# Editing a nanobody against a tRNA methyltransferase

The target is the TRM10-type SAM-dependent methyltransferase domain of tRNA (guanine(9)-N1)-methyltransferase from Eremothecium gossypii.

Target sequence: TPRVNVNQKDSGIKVIIDCAFDELMNEKEIVSLSTQITRAYSANKRENHFADVKVTSFNKRLKERFDCGLKGANYDAWKHFEFTDESALPTTNAVYLTADTDETLETLEPGTTYIVGGIVDKNRHKALCYNKAKELGIPTRRLPIGEYIKLCGRKVLTTTHVIQIMLRYFDNHDWKEAFESVLPARKLAE

Starting nanobody, numbered sequentially along the chain: EVQLVESGGGVVQPGGSLRLSCAASGSTLRLFPSAWYRQAPGKQRELVALIIKDKIIDSADSVKGRFTISRVNAKDTVYLQMNSLRPEDTALYYCYMMFISVFSDEHYWGQGTLVTVSS

A model of the two together, with the target as the first chain:
Amino acid sequence: TPRVNVNQKDSGIKVIIDCAFDELMNEKEIVSLSTQITRAYSANKRENHFADVKVTSFNKRLKERFDCGLKGANYDAWKHFEFTDESALPTTNAVYLTADTDETLETLEPGTTYIVGGIVDKNRHKALCYNKAKELGIPTRRLPIGEYIKLCGRKVLTTTHVIQIMLRYFDNHDWKEAFESVLPARKLAE
Amino acid sequence: EVQLVESGGGVVQPGGSLRLSCAASGSTLRLFPSAWYRQAPGKQRELVALIIKDKIIDSADSVKGRFTISRVNAKDTVYLQMNSLRPEDTALYYCYMMFISVFSDEHYWGQGTLVTVSS
Repeated sequence: TPRVNVNQKDSGIKVIIDCAFDELMNEKEIVSLSTQITRAYSANKRENHFADVKVTSFNKRLKERFDCGLKGANYDAWKHFEFTDESALPTTNAVYLTADTDETLETLEPGTTYIVGGIVDKNRHKALCYNKAKELGIPTRRLPIGEYIKLCGRKVLTTTHVIQIMLRYFDNHDWKEAFESVLPARKLAE
Repeated sequence: EVQLVESGGGVVQPGGSLRLSCAASGSTLRLFPSAWYRQAPGKQRELVALIIKDKIIDSADSVKGRFTISRVNAKDTVYLQMNSLRPEDTALYYCYMMFISVFSDEHYWGQGTLVTVSS
């Protein structure tokens, strides 16, 4: 698989990785989040479709990790993938993705912004992102994973998986294929 | 600018109780999560308990059943009720508050209040 797909199409969606939870993570979790963001960029440049991705609240230990610990990443040059210290989130044409709601996402709509929580906590902070979205009046939805496949093991998806699944959806607008092609075999039960 | 004022620390014998209080002033944003952290000498700061509105979201295993975080409804004040205190609970206890709106989020830490558990 080539590192960059020169034939990408624009999915038409925007993705925000909401990284406002720096103080709620330990150092290992910050490193893990930085890795997940880097892998999300790799997916965004490799898949058949790309999204316009923005990392918000990029201003604390996560920023320091990228500036100092990930030398050579040159994240300022990443295409379709930008970083900002601003914490503003859209309230119109926006959906906060979280597993902690019963309302499922049926389709991805061009022109819509999809917000993913930028936190690594092994689901320790139950419903944190859901509660933030509700406080801000941002609609919440979950990926329809259980409607199409049965998961084995831990049911928490990484930020990387969520973004890659969304990009794969645009190949044929088929959630089942998107989930199965992205998730490791060990998570795909019969 | 938001100011966090912590109180309630002190010296207590093992088995005793303390109630920590943290009040915020000066914010025009809504309080979202608030938490108590602690840091013993030579150790990293660790989460003790976290609350959103009136729901406890997280609590350290070492304090479950003994410490209870709570929040005064409609006020920017959070409490930590500490019961059955042990010497290993000796630490500097910090209040953390995150205030949010659609335009910004703001994160504040208190100066810390010392809890010493000793005979």

Every structure here is computed, and every statement about binding is a prediction drawn from a modeled interface, not a measurement.

1. The first round makes two nanobody edits, L50Y and F103K. L50, in CDR2, rests against the target's L24, while F103, in CDR3, only grazes its S87 and A88. Compared with the starting design, the variant shows essentially no change in predicted affinity. Y50 trades L24 for H125 and a hydrogen bond to the K126 backbone, and K103 makes a backbone hydrogen bond with S87. Nearby contacts reshuffle, with gains and losses that may cancel. Neither edit is kept.

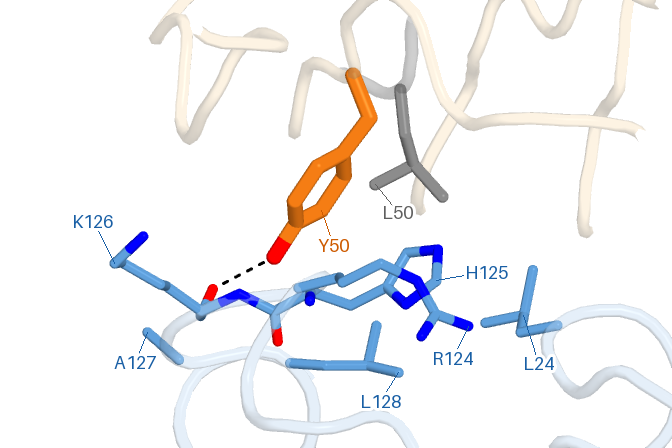
L50Y near the target's L24, H125 and K126, with the old side chain in gray, the new one in orange and target residues in blue. Throughout, dashed lines are the polar contacts of just the one model drawn; only those that persist from model to model count as bonds in the text.

2. Next come Y96H and S101D, both in CDR3. Y96 lies against the target's E23, and S101 just brushes its L136. This binder should bind far less avidly than the starting design. The model cannot place it reliably, so there are no new contacts to read. A smaller ring beside E23 or a charge beside hydrophobic L136 could each be costly.

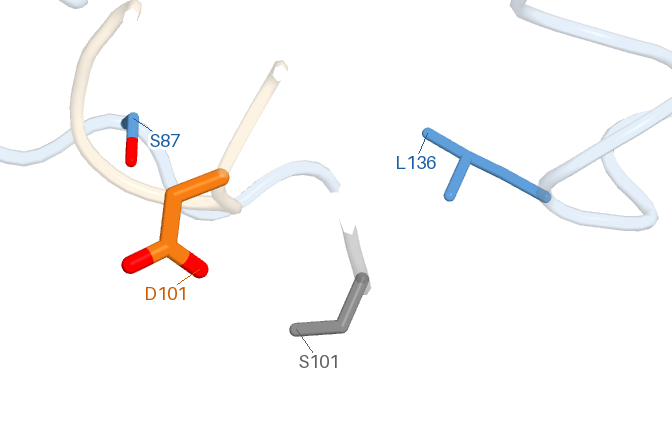
S101D near the target's S87 and L136, with the variant laid onto the earlier design's pose.

3. This round tries I57Q and V102I. In CDR2, I57 leans on the target's H125 and K126. In CDR3, V102 pairs backbone to backbone with the target's L89 and nestles against T91 and L136. The model reports virtually unaltered binding. I102 keeps all of valine's contacts, while Q57 only skims the surface, which suggests that packing at 57 is dispensable. The starting design stays.

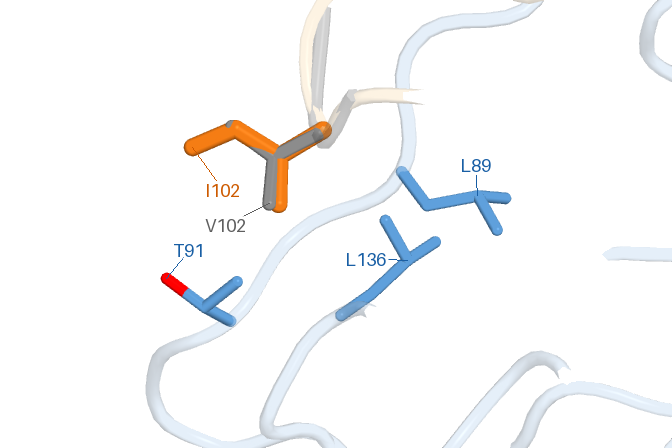
V102I with the target's L89, T91 and L136.

4. The edits are F32Y and I100V. F32, in CDR1, sits against the target's L128, N131 and K132, and I100, in CDR3, meets E135 and L136 on the same helical stretch. Applied to the starting design, the pair is predicted to strongly disfavor binding, and no dependable pose emerges. Adding a hydroxyl and removing a methyl group are small changes, so this surface may demand a close fit, though either edit could be responsible.

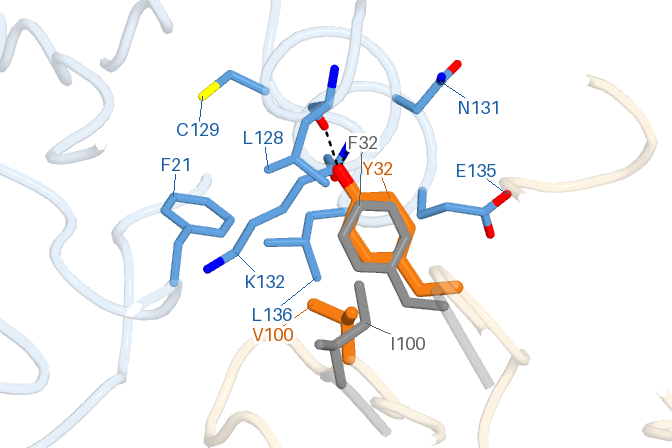
F32Y and I100V beside the target's L128, N131, K132, E135 and L136.

5. I57S and F103L alter the residue leaning on the target's H125 and K126 and the one grazing its S87 and A88. The predicted result is no real change from the starting design. S57 replaces packing with a hydrogen bond to the K126 backbone, plausibly an even trade, and L103 stays as peripheral as phenylalanine. Neither is carried forward.

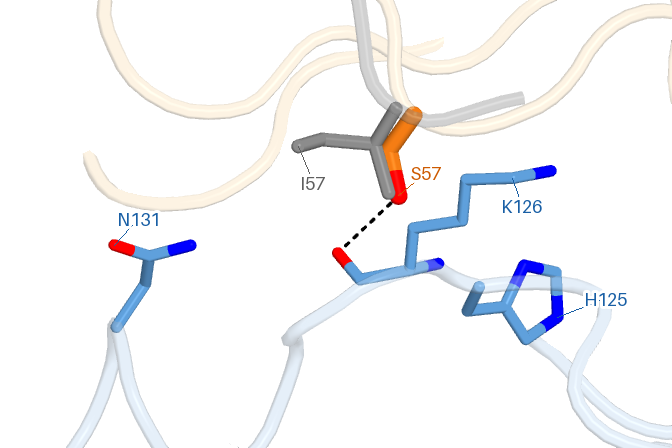
I57S with the target's H125, K126 and N131.

6. F103A and S104K change neighbors in CDR3. F103 has only glancing contact with the target's S87 and A88, and S104 with S87. Compared with the starting design, this binder shows a gain in predicted affinity. Both new residues remain at the fringe, so the contacts do not explain the gain, and neither edit can claim it alone. Both are kept in what is now the best design so far.

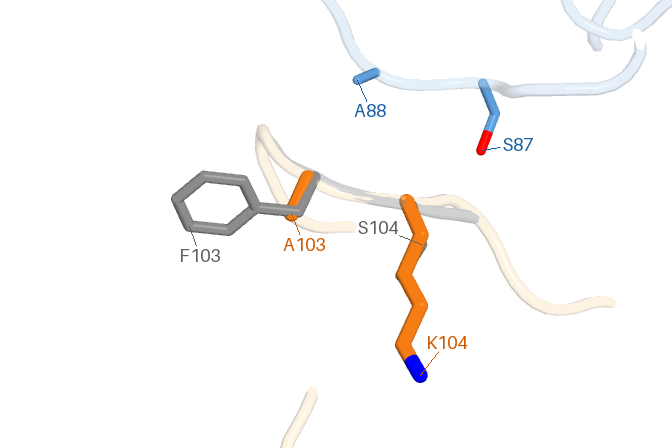
F103A and S104K near the target's S87 and A88.

7. Now come R30L and H107F. R30, in CDR1, holds the target's E135 through a salt bridge, a hydrogen bond to its backbone and packing. H107, in CDR3, hydrogen bonds to the target's E23 and touches K60. The variant should bind much less avidly than the best design so far. L30 hardly reaches E135, and F107 keeps only K60. The likely cost is that hydrophobic side chains cannot replace polar bonds to these glutamates.

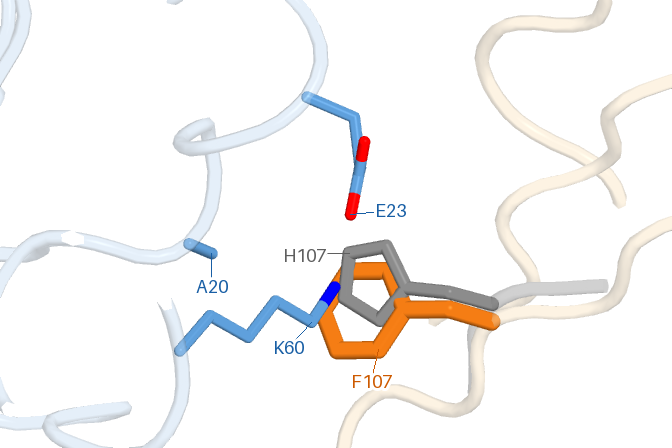
H107F with the target's A20, E23 and K60.

8. This round pairs R30Y with D58R. R30 is salt-bridged to the target's E135, while D58, in CDR2, forms a salt bridge with its R124 and a hydrogen bond with H125. The model reports severely impaired binding and finds no trustworthy pose. Tyrosine gives up the positive charge that suits E135, and arginine at 58 would face another arginine. Either could explain the loss.

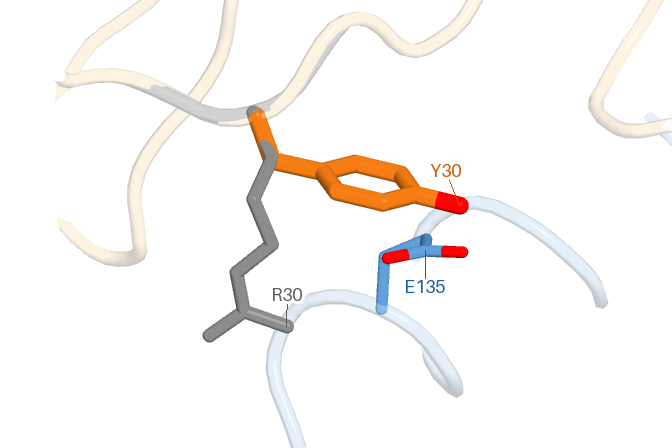
R30Y near the target's E135, with the variant laid onto the earlier design's pose.

9. Next are I100L and V102M. I100 contacts the target's E135 and L136, and V102 touches T91 and L136 while bonding to the L89 backbone. Applied to the best design so far, the edits disfavor binding in the model. L100 keeps its contacts and adds K132, but M102 retains only T91. The changed shapes may shift CDR3 enough to break its backbone pairing with L89.

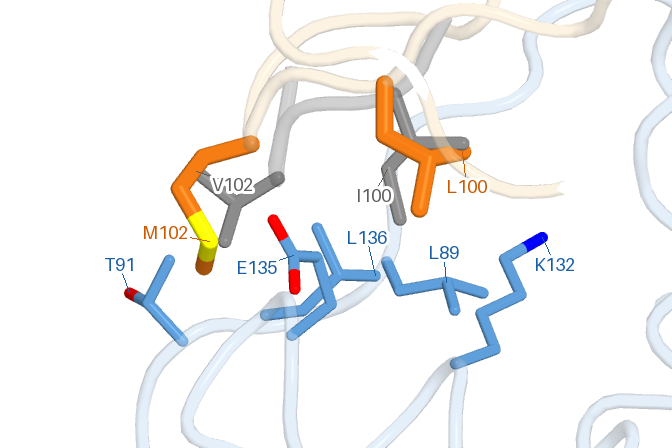
V102M and I100L with the target's L89, T91, K132, E135 and L136.

10. The edits are L50F and I100V. In the best design so far, L50 rests on the target's H125, and I100 on E135 and L136. The prediction is a large regression. F50 spans L24 and H125, but D58 loses its packing against R124 and H125, and the shorter V100 no longer reaches E135. Valine at 100 has now appeared in two large losses, which casts suspicion on it, although the ring at 50 may also crowd its neighbors.

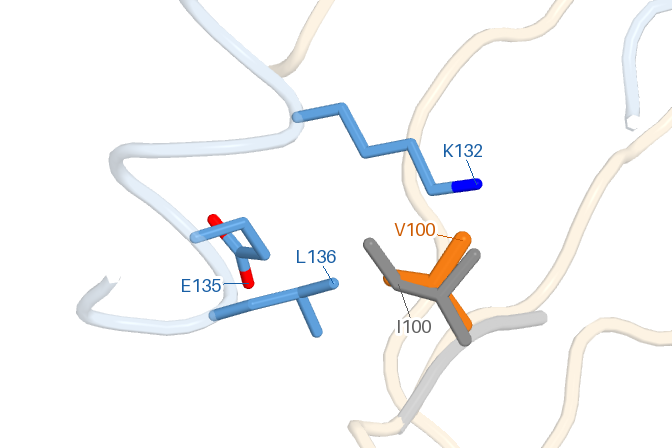
I100V with the target's K132, E135 and L136.

11. I57S returns, this time with A103R. I57 lies against the target's H125, and A103 is in faint contact with S87 and A88. Compared with the best design so far, predicted affinity is about the same. S57 again hydrogen bonds to the K126 backbone, and R103 remains marginal. Both positions seem tolerant, and keeping the gain from round 6 apparently does not require alanine at 103. Neither edit is adopted.

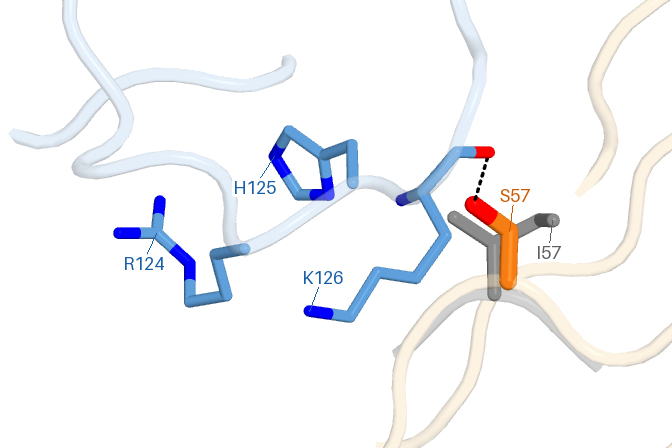
I57S with the target's R124, H125 and K126.

12. This round combines D58N and V102M. D58 engages the target's R124 by a salt bridge and H125 by a hydrogen bond, while V102 contacts L89, T91 and L136. The variant should bind about as avidly as the best design so far, which stays. N58 loses the salt bridge but keeps the hydrogen bond, so the charge appears optional. M102 now preserves the L89 pairing and also reaches the target's I138. Methionine can therefore fit, which points toward I100L, or the combination, as the trouble in round 9.

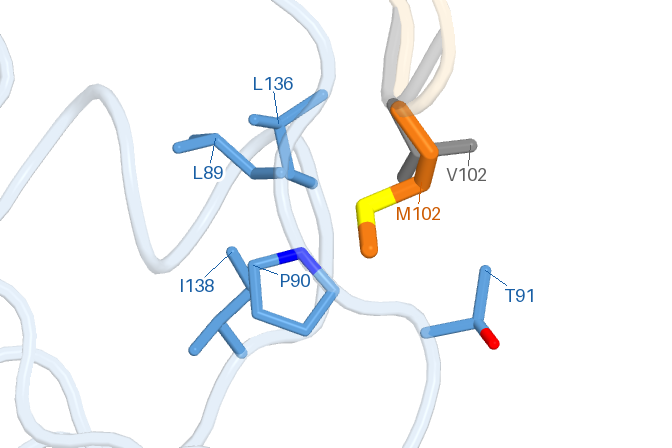
V102M with the target's L89, T91, L136 and I138.

13. A103L and D105W both fall in CDR3. A103 skims the target's S87 and A88. D105 forms a salt bridge with the target's K132 and a backbone hydrogen bond with S87, though it also sits near the like-charged D18. The model reports greatly impaired binding, without a credible pose. Leucine at 103 seemed harmless in round 5, so the likelier cause is tryptophan, which removes the salt bridge and adds considerable bulk.

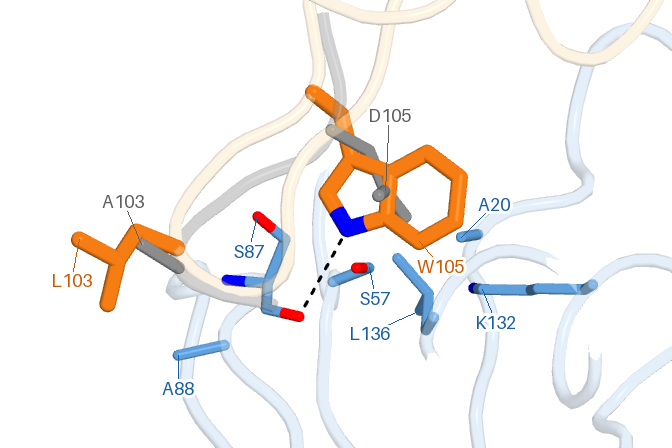
D105W and A103L near the target's S87, A88 and K132.

14. Here P33L accompanies D58N. P33, in CDR1, has no consistent contact with the target, while D58 engages its R124 and H125. Applied to the best design so far, the pair is predicted to favor binding. L33 reaches the target's L24, and L50 shifts from H125 to join it. N58 keeps H125 and lets go of R124, and H107 loses its hydrogen bond to E23. Since D58N brought no gain in round 12, the added hydrophobic packing on L24 is the more plausible cause, though P33L is never tested alone. Both edits enter the best design so far.

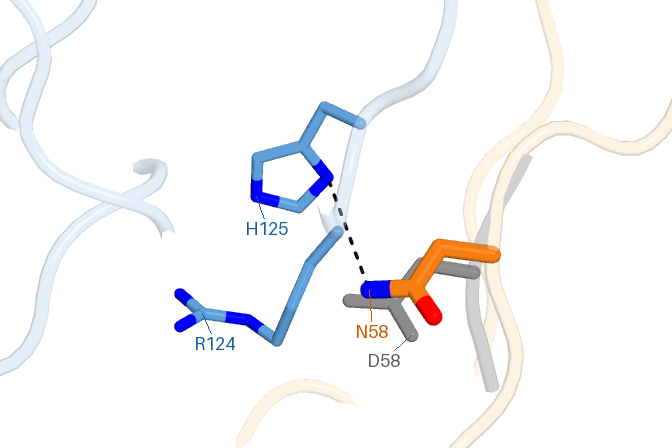
D58N with the target's R124 and H125.

15. The edits are F32P and I100L. F32 covers the target's L128, N131 and K132, and I100 now touches K132, E135 and L136. The predicted result is a steep regression from the best design so far. P32 contacts only E135, and L100 loses L136. The nanobody also loses R30's hydrogen bond to the E135 backbone, L33's contact with L24 and I52's with L128. Proline probably both vacates the helix surface and reshapes CDR1, and leucine may add to the damage.

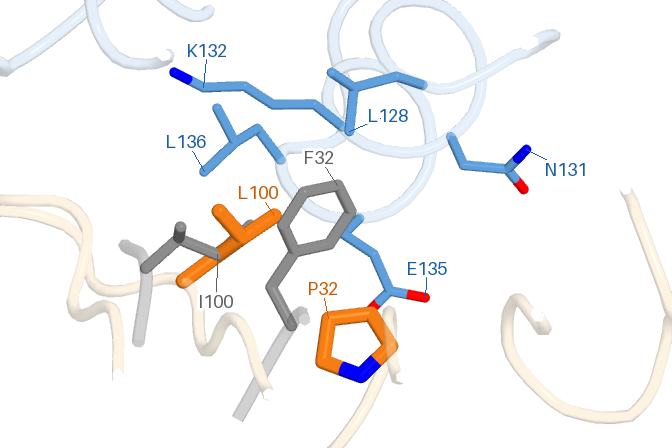
I100L and F32P with the target's L128, N131, K132, E135 and L136.

The best design overall comes from round 14 and carries P33L, D58N, F103A and S104K. It is predicted to bind far better than the starting nanobody, through a confidently modeled interface.

Final sequence: EVQLVESGGGVVQPGGSLRLSCAASGSTLRLFLSAWYRQAPGKQRELVALIIKDKIINSADSVKGRFTISRVNAKDTVYLQMNSLRPEDTALYYCYMMFISVAKDEHYWGQGTLVTVSS

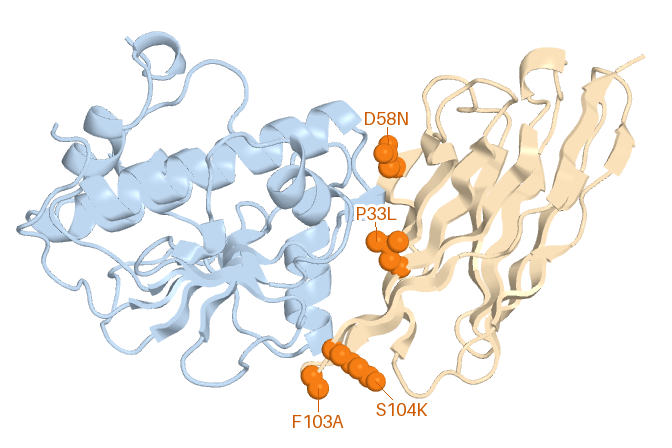
The whole final complex, with the target in pale blue, the nanobody in pale orange and the side chains that differ from the start as orange spheres.

The predictions favor a binder that covers the target's helical surface from L128 to L136 with closely fitting hydrophobic side chains, here F32, I52 and I100, and matches its charges, with R30 and K53 at E135 and D105 at K132. Every variant that replaces R30, F32, I100 or D105 fares worse, though always alongside a second edit.

Elsewhere, the models favor leucines at binder positions 33 and 50 against the target's L24, with Y37, Y96, H107 and W109 around its E23. Position 102 suits a hydrophobic residue that preserves the backbone bond to the target's L89, and 58 a hydrogen-bonding partner for its H125, charged or not. Positions 57 and 103 accept varied side chains, and alanine at 103 with lysine at 104 helps for reasons the contacts leave open.

The predictions argue against stripping polar partners from the target's glutamates, placing a positive charge opposite its R124, putting bulk at binder position 105, or assuming that conservative swaps at 32 and 100 are safe.